# Side-chain swaps in an 83-residue minibinder against a DUF2383 domain-containing protein

## A methionine-rich helical surface

The most distinctive residue of this site is a methionine, one of a cluster on the helices of a DUF2383 domain-containing protein from Bacillota. Its long, flexible, greasy side chain sits among others of its kind, with polar and charged residues around them. The binder is a small protein of three helices. All structures and binding effects below were calculated rather than measured, and only experiments could confirm them.

Target sequence, possibly one domain of the protein: MEEKYELLEHVHKDATMAVYTLKKLMTELKDKDNHIKGTLEEILHKYEKYATESKEILEKNGIHAAEENGMAKMMSAMGIKKEVNDDNSDASMASMLIQGISMGSLEMEKKRKDYHGKMSKENEKLAKNFCTFQQHAISELKKYL

Starting binder sequence: RISPYNALMMAGYRLEDAVKDGDSDEAVDAAKELAQLMVDAGVSRDDTLNILETYLERSKADNDDDANEAIDDVIDALKEFLA

Predicted structure:
Amino acid sequence: MEEKYELLEHVHKDATMAVYTLKKLMTELKDKDNHIKGTLEEILHKYEKYATESKEILEKNGIHAAEENGMAKMMSAMGIKKEVNDDNSDASMASMLIQGISMGSLEMEKKRKDYHGKMSKENEKLAKNFCTFQQHAISELKKYL
Amino acid sequence: RISPYNALMMAGYRLEDAVKDGDSDEAVDAAKELAQLMVDAGVSRDDTLNILETYLERSKADNDDDANEAIDDVIDALKEFLA
């Protein structure tokens, strides 16, 4: 039972962390004229949908939809400020996000392999769609490099 | 080249994992790396210590003596490192 939802718990943690990070980035770019902003909003909206969908499935099945801890959020906010201060170009923002999403995508693929056949078809499909979204986000961000 | 954001996130996860494992030597190494990255990002040495100590104390759990000992070792090392 717990193993059946392990992957969705990870999707929820990853998606809510990405929402937090992207909102912090958009705040730091608020007064700047970056062309990447529209793409960031689209990616943020998609992460919000996955956070909501995973949360709904988890809670419907009596599982608490946990988020990342406060240290991870603090490091994210701090790192975003440093990154924007160093180089706030579209290319720099894209490179930072591609690195982060790529690392998250690799972890998701490893977990999908580990839990293959151990969860419902619904959960497998949501996790697969999340990974597909991550690859699409990386492809869109590459356009700004 | 790893971006500053990703370097900070990786160091933070390294520390978290080492604490969970009760590996004081690895946790101290990770904490020093994280602290240096925070200082490089413009956080004062005093603020870096206060932030990390506060978080580490709050992450202690009554039923995890090995992790709590690693946390105490990290805090002691950070006080020396950031002095």

That central methionine is M75 of the target, with M71, M74 and M78 nearby. In the starting design, the binder's L8 and M9 (helix 1) and L34 (helix 2) lay against M75. Binder Y5, also on helix 1, covered target T21, S76, G79, I80 and M96, while binder N6 hydrogen-bonded to Q99 and to the backbone of M96. Each mutant below was compared with the template, meaning the best design up to that point.

## The E68 edge and the two loops

The first mutant carried Y13H, on the binder's helix 1, and was predicted to be tolerated, scoring level with the template. Y13 had only grazed target E68, and H13 made no lasting contact with the target at all. With so little contact to lose, a neutral result was plausible. The template stayed as it was.

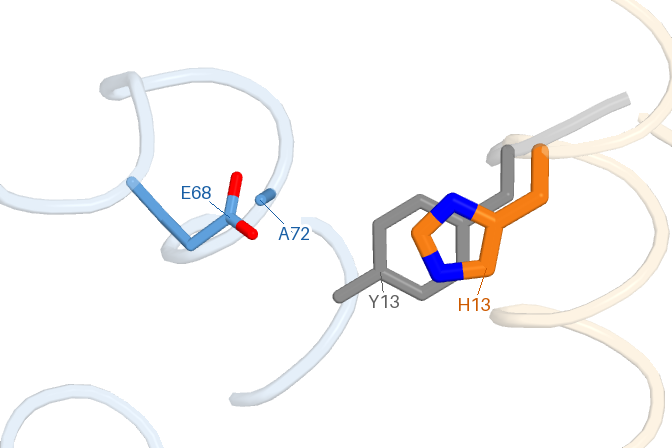
Y13H, with the old side chain in gray, the new one in orange, and target residues E68 and A72 in blue. These views use one predicted model apiece and draw its polar contacts as dashes; a bond that most other predictions lack is treated as absent in the text.

The next mutant joined I2L + V43P, one swap in each of two binder loops, and scored above the template. L2 brushed target Q99 just as I2 had, and P43 kept V43's contact with target M78. Binder L8 and A41 now reached M78 as well. Proline's restricted backbone may have steadied the second loop, but the two swaps were not separated. Both were carried into the new template.

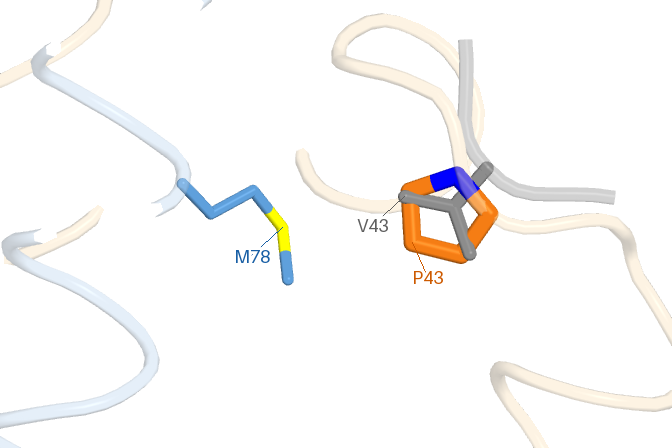
V43P beside target residue M78.

## The helix 2 face and the T21 pocket

M38E, on the binder's helix 2, was predicted to be severely damaging. M38 had rested against target M75 and M78; E38 kept only M78. Contacts elsewhere also went: binder P4 left K82, and both L8 and A41 left M78. The likely reason is that a negatively charged side chain is poorly matched to a greasy methionine surface. The template was unchanged.

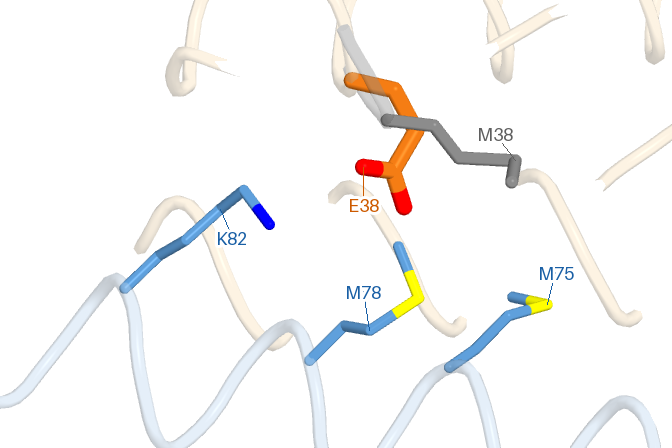
M38E with target residues M75, M78 and K82.

The mutant L2I + Y5R returned the first loop to its original isoleucine and put an arginine on helix 1; it was predicted to strengthen binding. I2 still just brushed target Q99. Y5 had hydrogen-bonded to T21 and packed broadly, while its backbone bonded to E83. R5 gave up that backbone bond and its packing against T21 and I80, but hydrogen-bonded to both T21 and S76 and stayed against S76, G79 and M96. Binder Y13 also gained a hydrogen bond to E68. Arginine's polar, charged end probably suited the two hydroxyl-bearing residues, although the swap at position 2 could have contributed. Both changes entered the template.

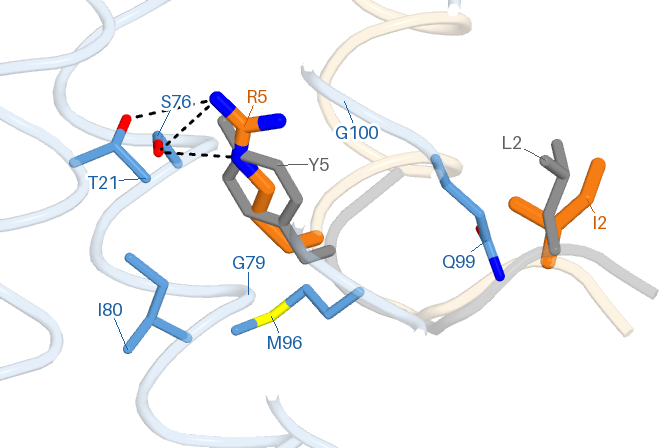
Y5R + L2I with target residues T21, S76, G79, I80, M96, Q99 and G100.

## Helix 3 and the loops beside it

L52D, on the binder's helix 3, brought a large predicted loss. L52 had made only marginal contact with target M71, and D52 made none. Binder M9 lost M75, yet R5 gained T21 and I80, and E16 gained a hydrogen bond to the backbone of M71. These contacts do not account for so large a drop; a charge placed where a greasy side chain had been is a possible cause. The template kept L52.

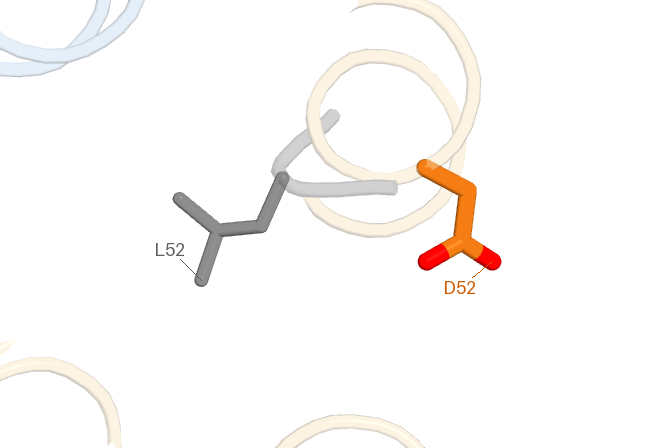
L52D, with the old binder laid onto the new pose; no target residue is close enough to be drawn.

The pair I2F + P43R, again in the two loops, scored far below the template. The model gave no trustworthy placement for this mutant, so its new contacts could not be read. What was put at risk was I2's slight touch on target Q99 and P43's packing against M78. The added bulk at position 2 or the added charge at position 43 may have been unwelcome, but nothing here tells them apart. Neither was kept.

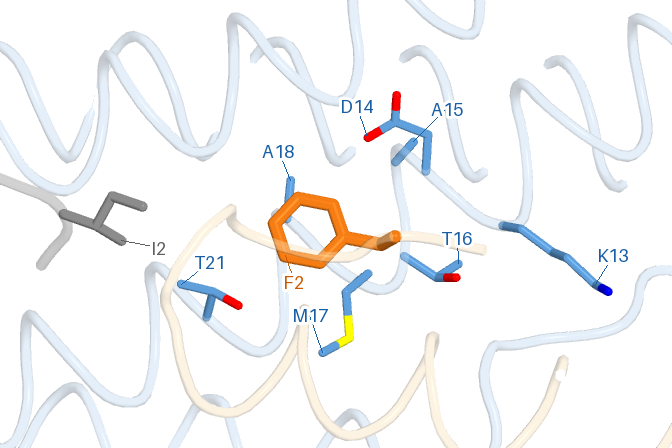
I2F, with the mutant laid onto the earlier design's pose, near target residues K13, D14, A15, T16, M17, A18 and T21.

Y13L + Y55H changed helix 1 and helix 3 together and was predicted to weaken binding. L13 lost Y13's hydrogen bond to target E68. H55, by contrast, touched more than Y55 had, reaching G70 and M74 as well as M71. Binder N6 no longer packed against Q99, though R5 gained I80. Histidine's more polar ring may have suited the methionines less well than tyrosine's, but the loss could equally have come from position 13. The template was retained.

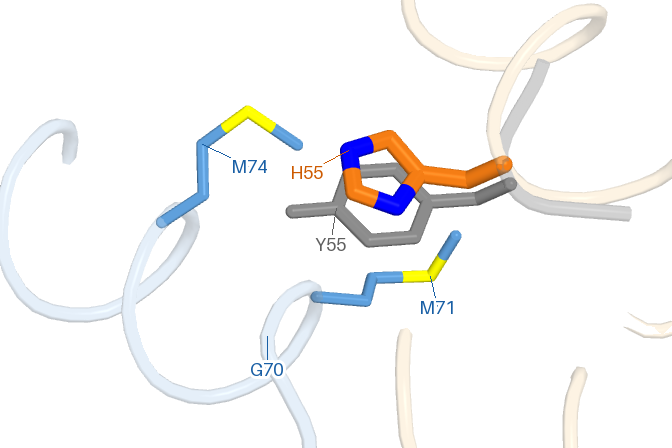
Y55H with target residues G70, M71 and M74.

## Around M71 and M75

L34F, on the binder's helix 2, was predicted to be strongly damaging. F34 touched both M71 and M75 of the target, where L34 had touched M75 alone. Binder L8 and M38, however, both lost their hold on M75, while S3 gained a hydrogen bond to Q99. The larger ring probably crowded out its neighbors. L34 remained in the template.

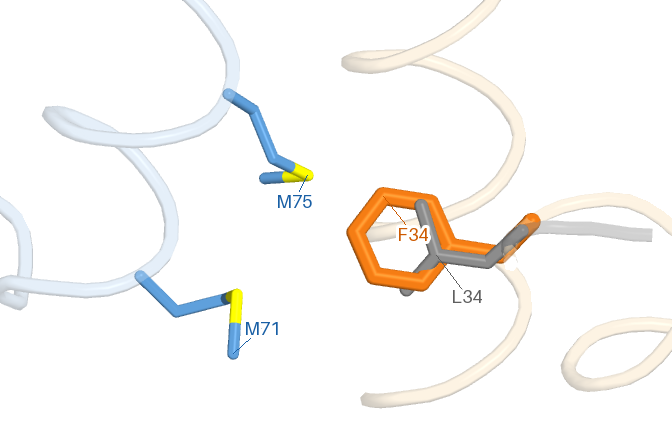
L34F with target residues M71 and M75.

In the mutant Y13E + Y55F, helix 1 gained an acid and helix 3 exchanged one aromatic residue for another; the result was no real change in predicted binding. E13 lost contact with target E68, as might be expected of two like charges. F55 packed against G70, M71 and M74, more than Y55 had reached. Phenylalanine keeps an aromatic ring at position 55, which may be why the pair was tolerated, though opposing effects could also have cancelled. The template did not change.

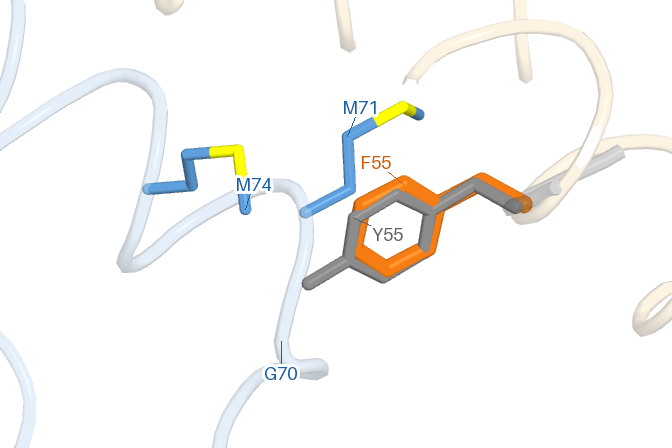
Y55F with target residues G70, M71 and M74.

L8K + L52M, on helices 1 and 3, suffered a large predicted loss. Once more the modelled placement was too uncertain for contacts to be read. In the template, L8 lay against target M75 and M78, while L52 made only slight contact with M71. A positive charge in place of L8 is the more obvious mismatch with the methionines, but the pair does not prove it. Both leucines stayed.

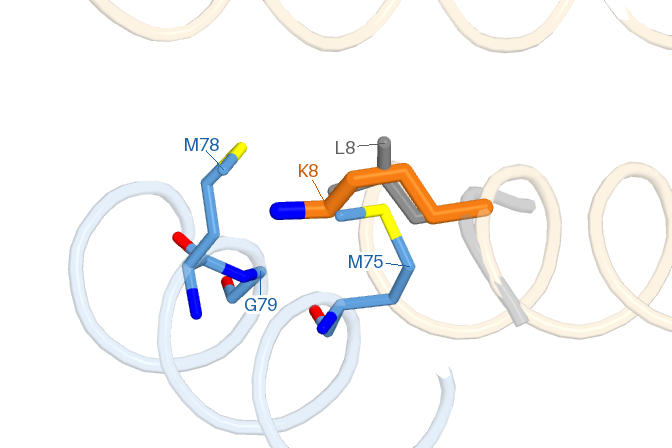
L8K, with the mutant laid onto the earlier design's pose, near target residues M75, M78 and G79.

## Along helix 1

R5Y + N6F altered two neighbors on helix 1 and scored below the template. Y5 packed widely against target T21, S76, G79, I80 and M96 but made neither of R5's hydrogen bonds, to T21 and S76. F6 touched Q99, G100 and M103, yet N6's hydrogen bonds to Q99 and to the M96 backbone were gone. Binder M9 also lost M17, A72 and M75. A phenylalanine side chain cannot hydrogen-bond as asparagine does, which probably hurt, but the share due to each swap is unknown. R5 and N6 were kept.

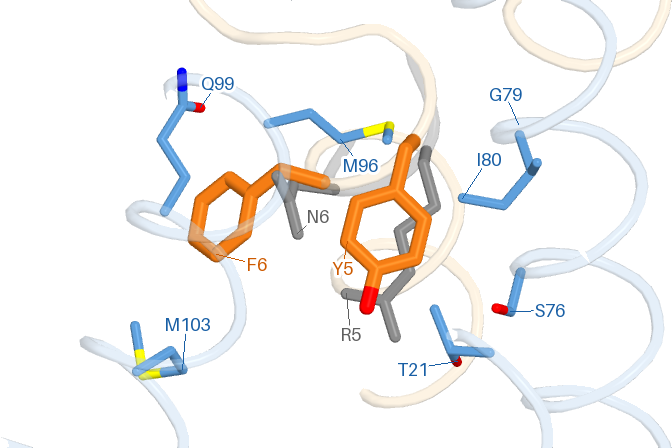
R5Y + N6F with target residues T21, S76, G79, I80, M96, Q99 and M103.

G12F, farther along the same helix, was predicted to be advantageous. G12, which has no side chain, had made no steady contact with the target. F12 packed against N69, M71, A72 and M75. The likely explanation is simple: a large aromatic group covered greasy target surface that glycine had left bare. As the only swap in this mutant, G12F can take the credit, and it joined the template.

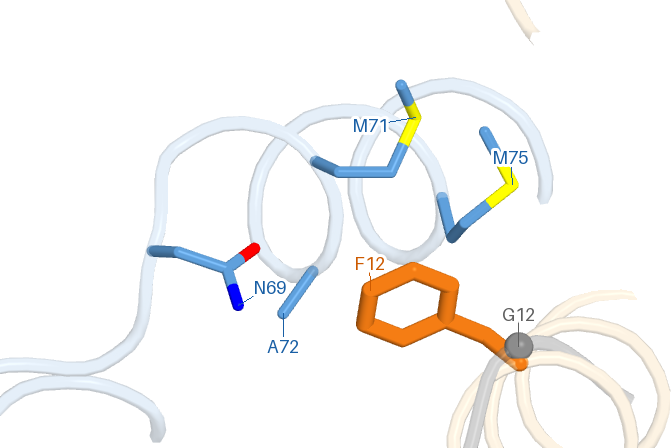
G12F with target residues N69, M71, A72 and M75.

R5L + M9F, both on helix 1, produced a predicted loss. L5 still rested against target S76, G79 and M96 but could not replace R5's hydrogen bonds to T21 and S76. F9 held A72, M75 and S76 while losing M17. Nearby, F12 let go of A72 and Y13 lost E68 entirely, although N6 gained a hydrogen bond to the backbone of G100. Leucine's inability to hydrogen-bond through its side chain may explain part of the result; M9F may explain the rest. Neither was adopted.

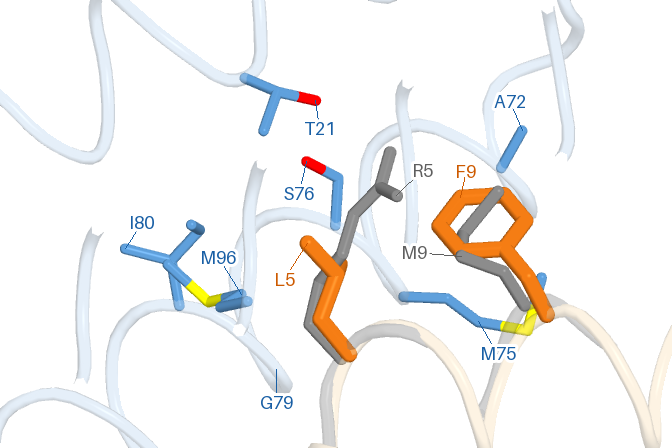
R5L + M9F with target residues T21, A72, M75, S76, G79, I80 and M96.

The mutant R5F + P43V put an aromatic residue on helix 1 and restored the original valine in the second loop; its predicted binding matched the template's. F5 lost both of R5's hydrogen bonds but spread over T21, S76, G79, I80, E83 and M96, and its backbone bonded to E83. V43 held M78 as P43 had. The broad contact of the aromatic ring may have made up for the missing hydrogen bonds. The template kept R5 and P43.

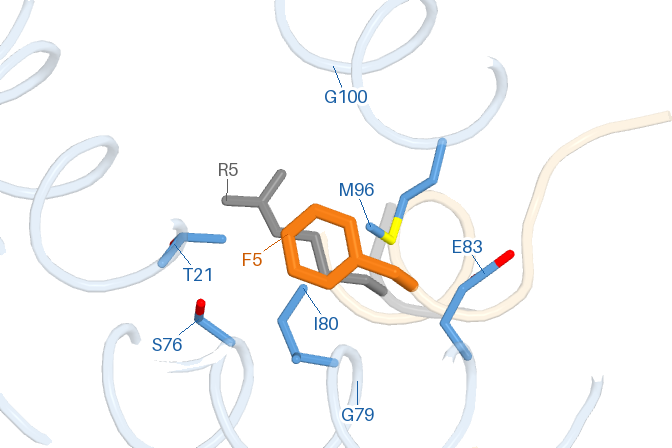
R5F with target residues T21, S76, G79, I80, E83, M96 and G100.

## The Q99 and K82 ends

S3I + M38F, in the first loop and on helix 2, was predicted to be severely damaging, and the binder shifted on the target. S3 had packed against M96 and bonded to Q99 through both its backbone and its side chain. I3 lost all of this and met M17 instead. F38 touched M74, M75 and M78, one methionine more than M38. Binder R1 also lost its backbone bond to Q99, and R5 its bond to T21. Isoleucine lacks serine's hydroxyl, a probable part of the cost, but the bulk of F38 could also be to blame. The template stayed put.

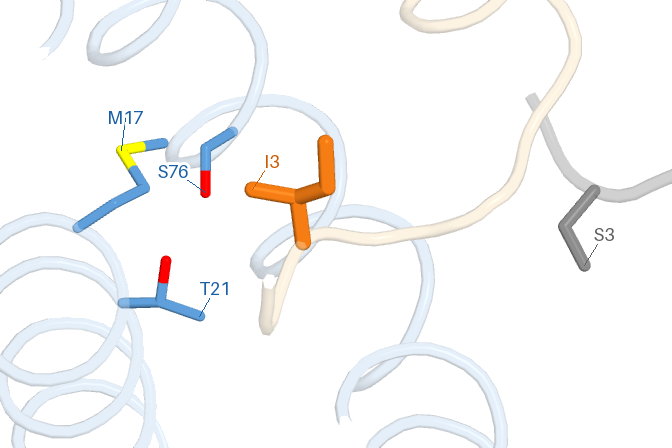
S3I, with the old binder laid onto the new pose, near target residues M17, T21 and S76.

I2V + D40A, in the first loop and on helix 2, was predicted to be neutral. V2 grazed target Q99 much as I2 had. Residue 40 bonded to K82 through its backbone both before and after, so removing the acidic side chain probably had little to disturb. The template was left alone.

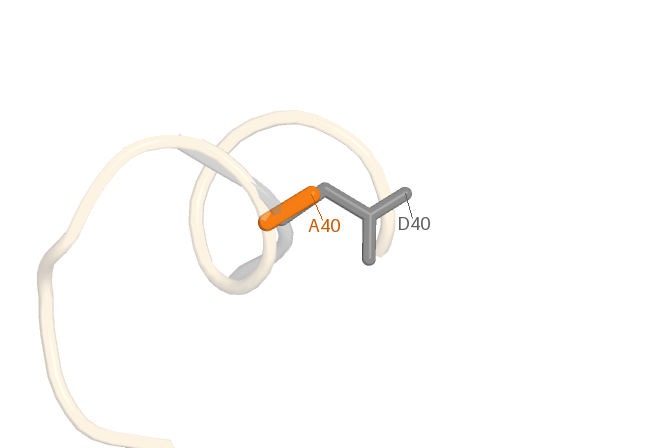
D40A, with no target residue close enough to be drawn.

L8N + Y55R, on helices 1 and 3, scored far below the template, and the modelled placement was again unreliable. The swaps replaced L8, which had packed against target M75 and M78, and Y55, which had packed against M71. Both newcomers are more polar than the residues they replaced, a likely mismatch with methionines, but their effects cannot be divided. L8 and Y55 remained.

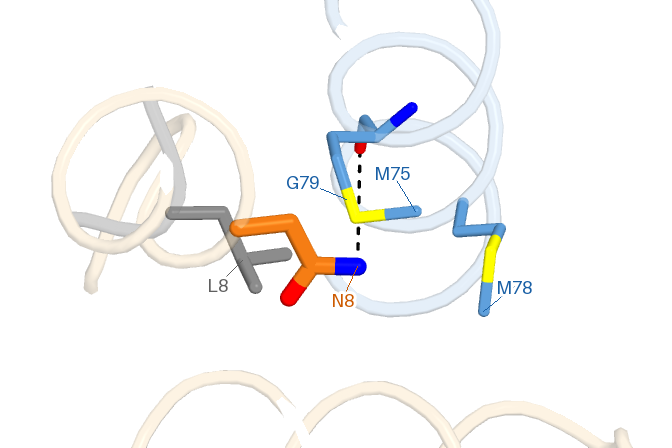
L8N with target residues M75, M78 and G79.

S3A + F12L, in the first loop and on helix 1, was predicted to weaken binding, and the binder again moved on its target. A3 lost M96 and both bonds to Q99, its backbone bonding to E107 instead. L12 kept M71, A72 and M75 but not N69. Binder I2 found new neighbors in H10, K13 and M17, while R1 lost Q99 and R5 lost T21. Alanine has no hydroxyl to replace serine's, and leucine is smaller than phenylalanine; either could have contributed. The template kept S3 and F12.

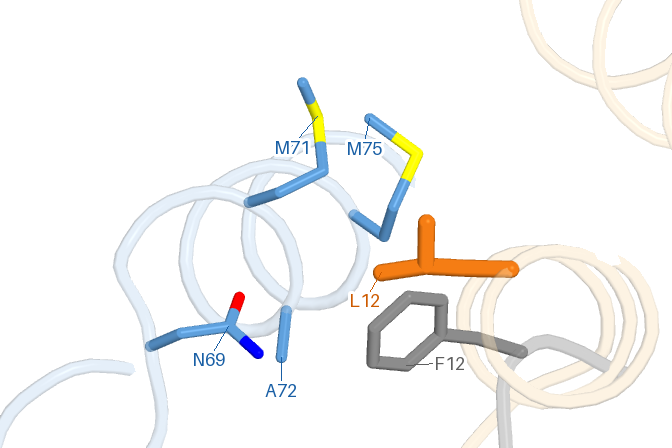
F12L with target residues N69, M71, A72 and M75.

R1N, at the very start of the binder, left the predicted binding essentially unchanged. R1's salt bridge with target E83 disappeared, but the bond from the binder's backbone to Q99 survived. That bond does not depend on a particular side chain, which may be why the swap was tolerated. R1 stayed in the template.

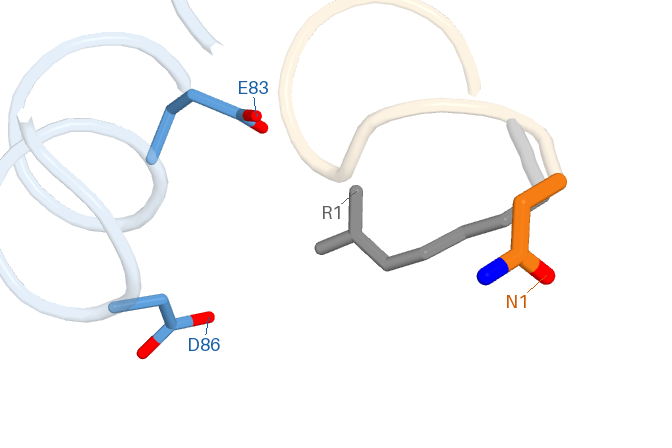
R1N with target residues E83 and D86.

## What this target wants from a binder

The last template was the overall best, predicted to bind far more strongly than the starting design. It differed from it by Y5R, G12F and V43P. Whether it binds in reality is unknown.

Final binder sequence: RISPRNALMMAFYRLEDAVKDGDSDEAVDAAKELAQLMVDAGPSRDDTLNILETYLERSKADNDDDANEAIDDVIDALKEFLA

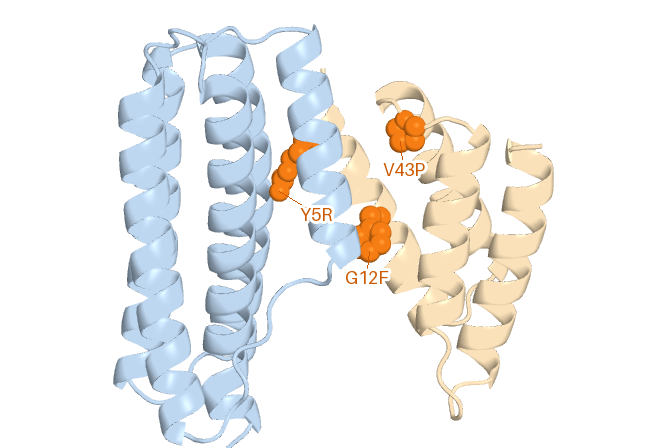
The whole final complex, with the target in pale blue, the binder in pale orange, and the side chains that differ from the start as orange spheres.

The predictions favor greasy side chains of fitting size against the target's methionines. M38 and L34 are the best supported: on their own, a charge at 38 and a larger ring at 34 were each very costly. L8 probably belongs with them, although its polar replacements were tried only alongside other swaps. L52 should stay uncharged, even though it scarcely meets the target. At position 12, phenylalanine clearly beat glycine, and leucine looked weaker in a pair. Position 55 seems to want an aromatic ring, with phenylalanine tolerated and histidine and arginine found only in losing pairs.

At the polar edge, the predictions favor S3 and N6 for their hydrogen bonds around Q99 and M96, though every swap there was made in company. Position 5 can apparently work in two ways: arginine bonding to T21 and S76, or phenylalanine covering the surface broadly. Leucine and tyrosine appeared there in losing pairs.

Other positions look more forgiving. Histidine at 13 and asparagine at 1 cost nothing noticeable, nor did alanine at 40 when paired with valine at 2. Position 43 accepted proline or valine, while arginine there appeared only in a failing pair. Above all, the predictions advise against placing charge among the methionines or forcing in bulk where neighboring side chains already fit.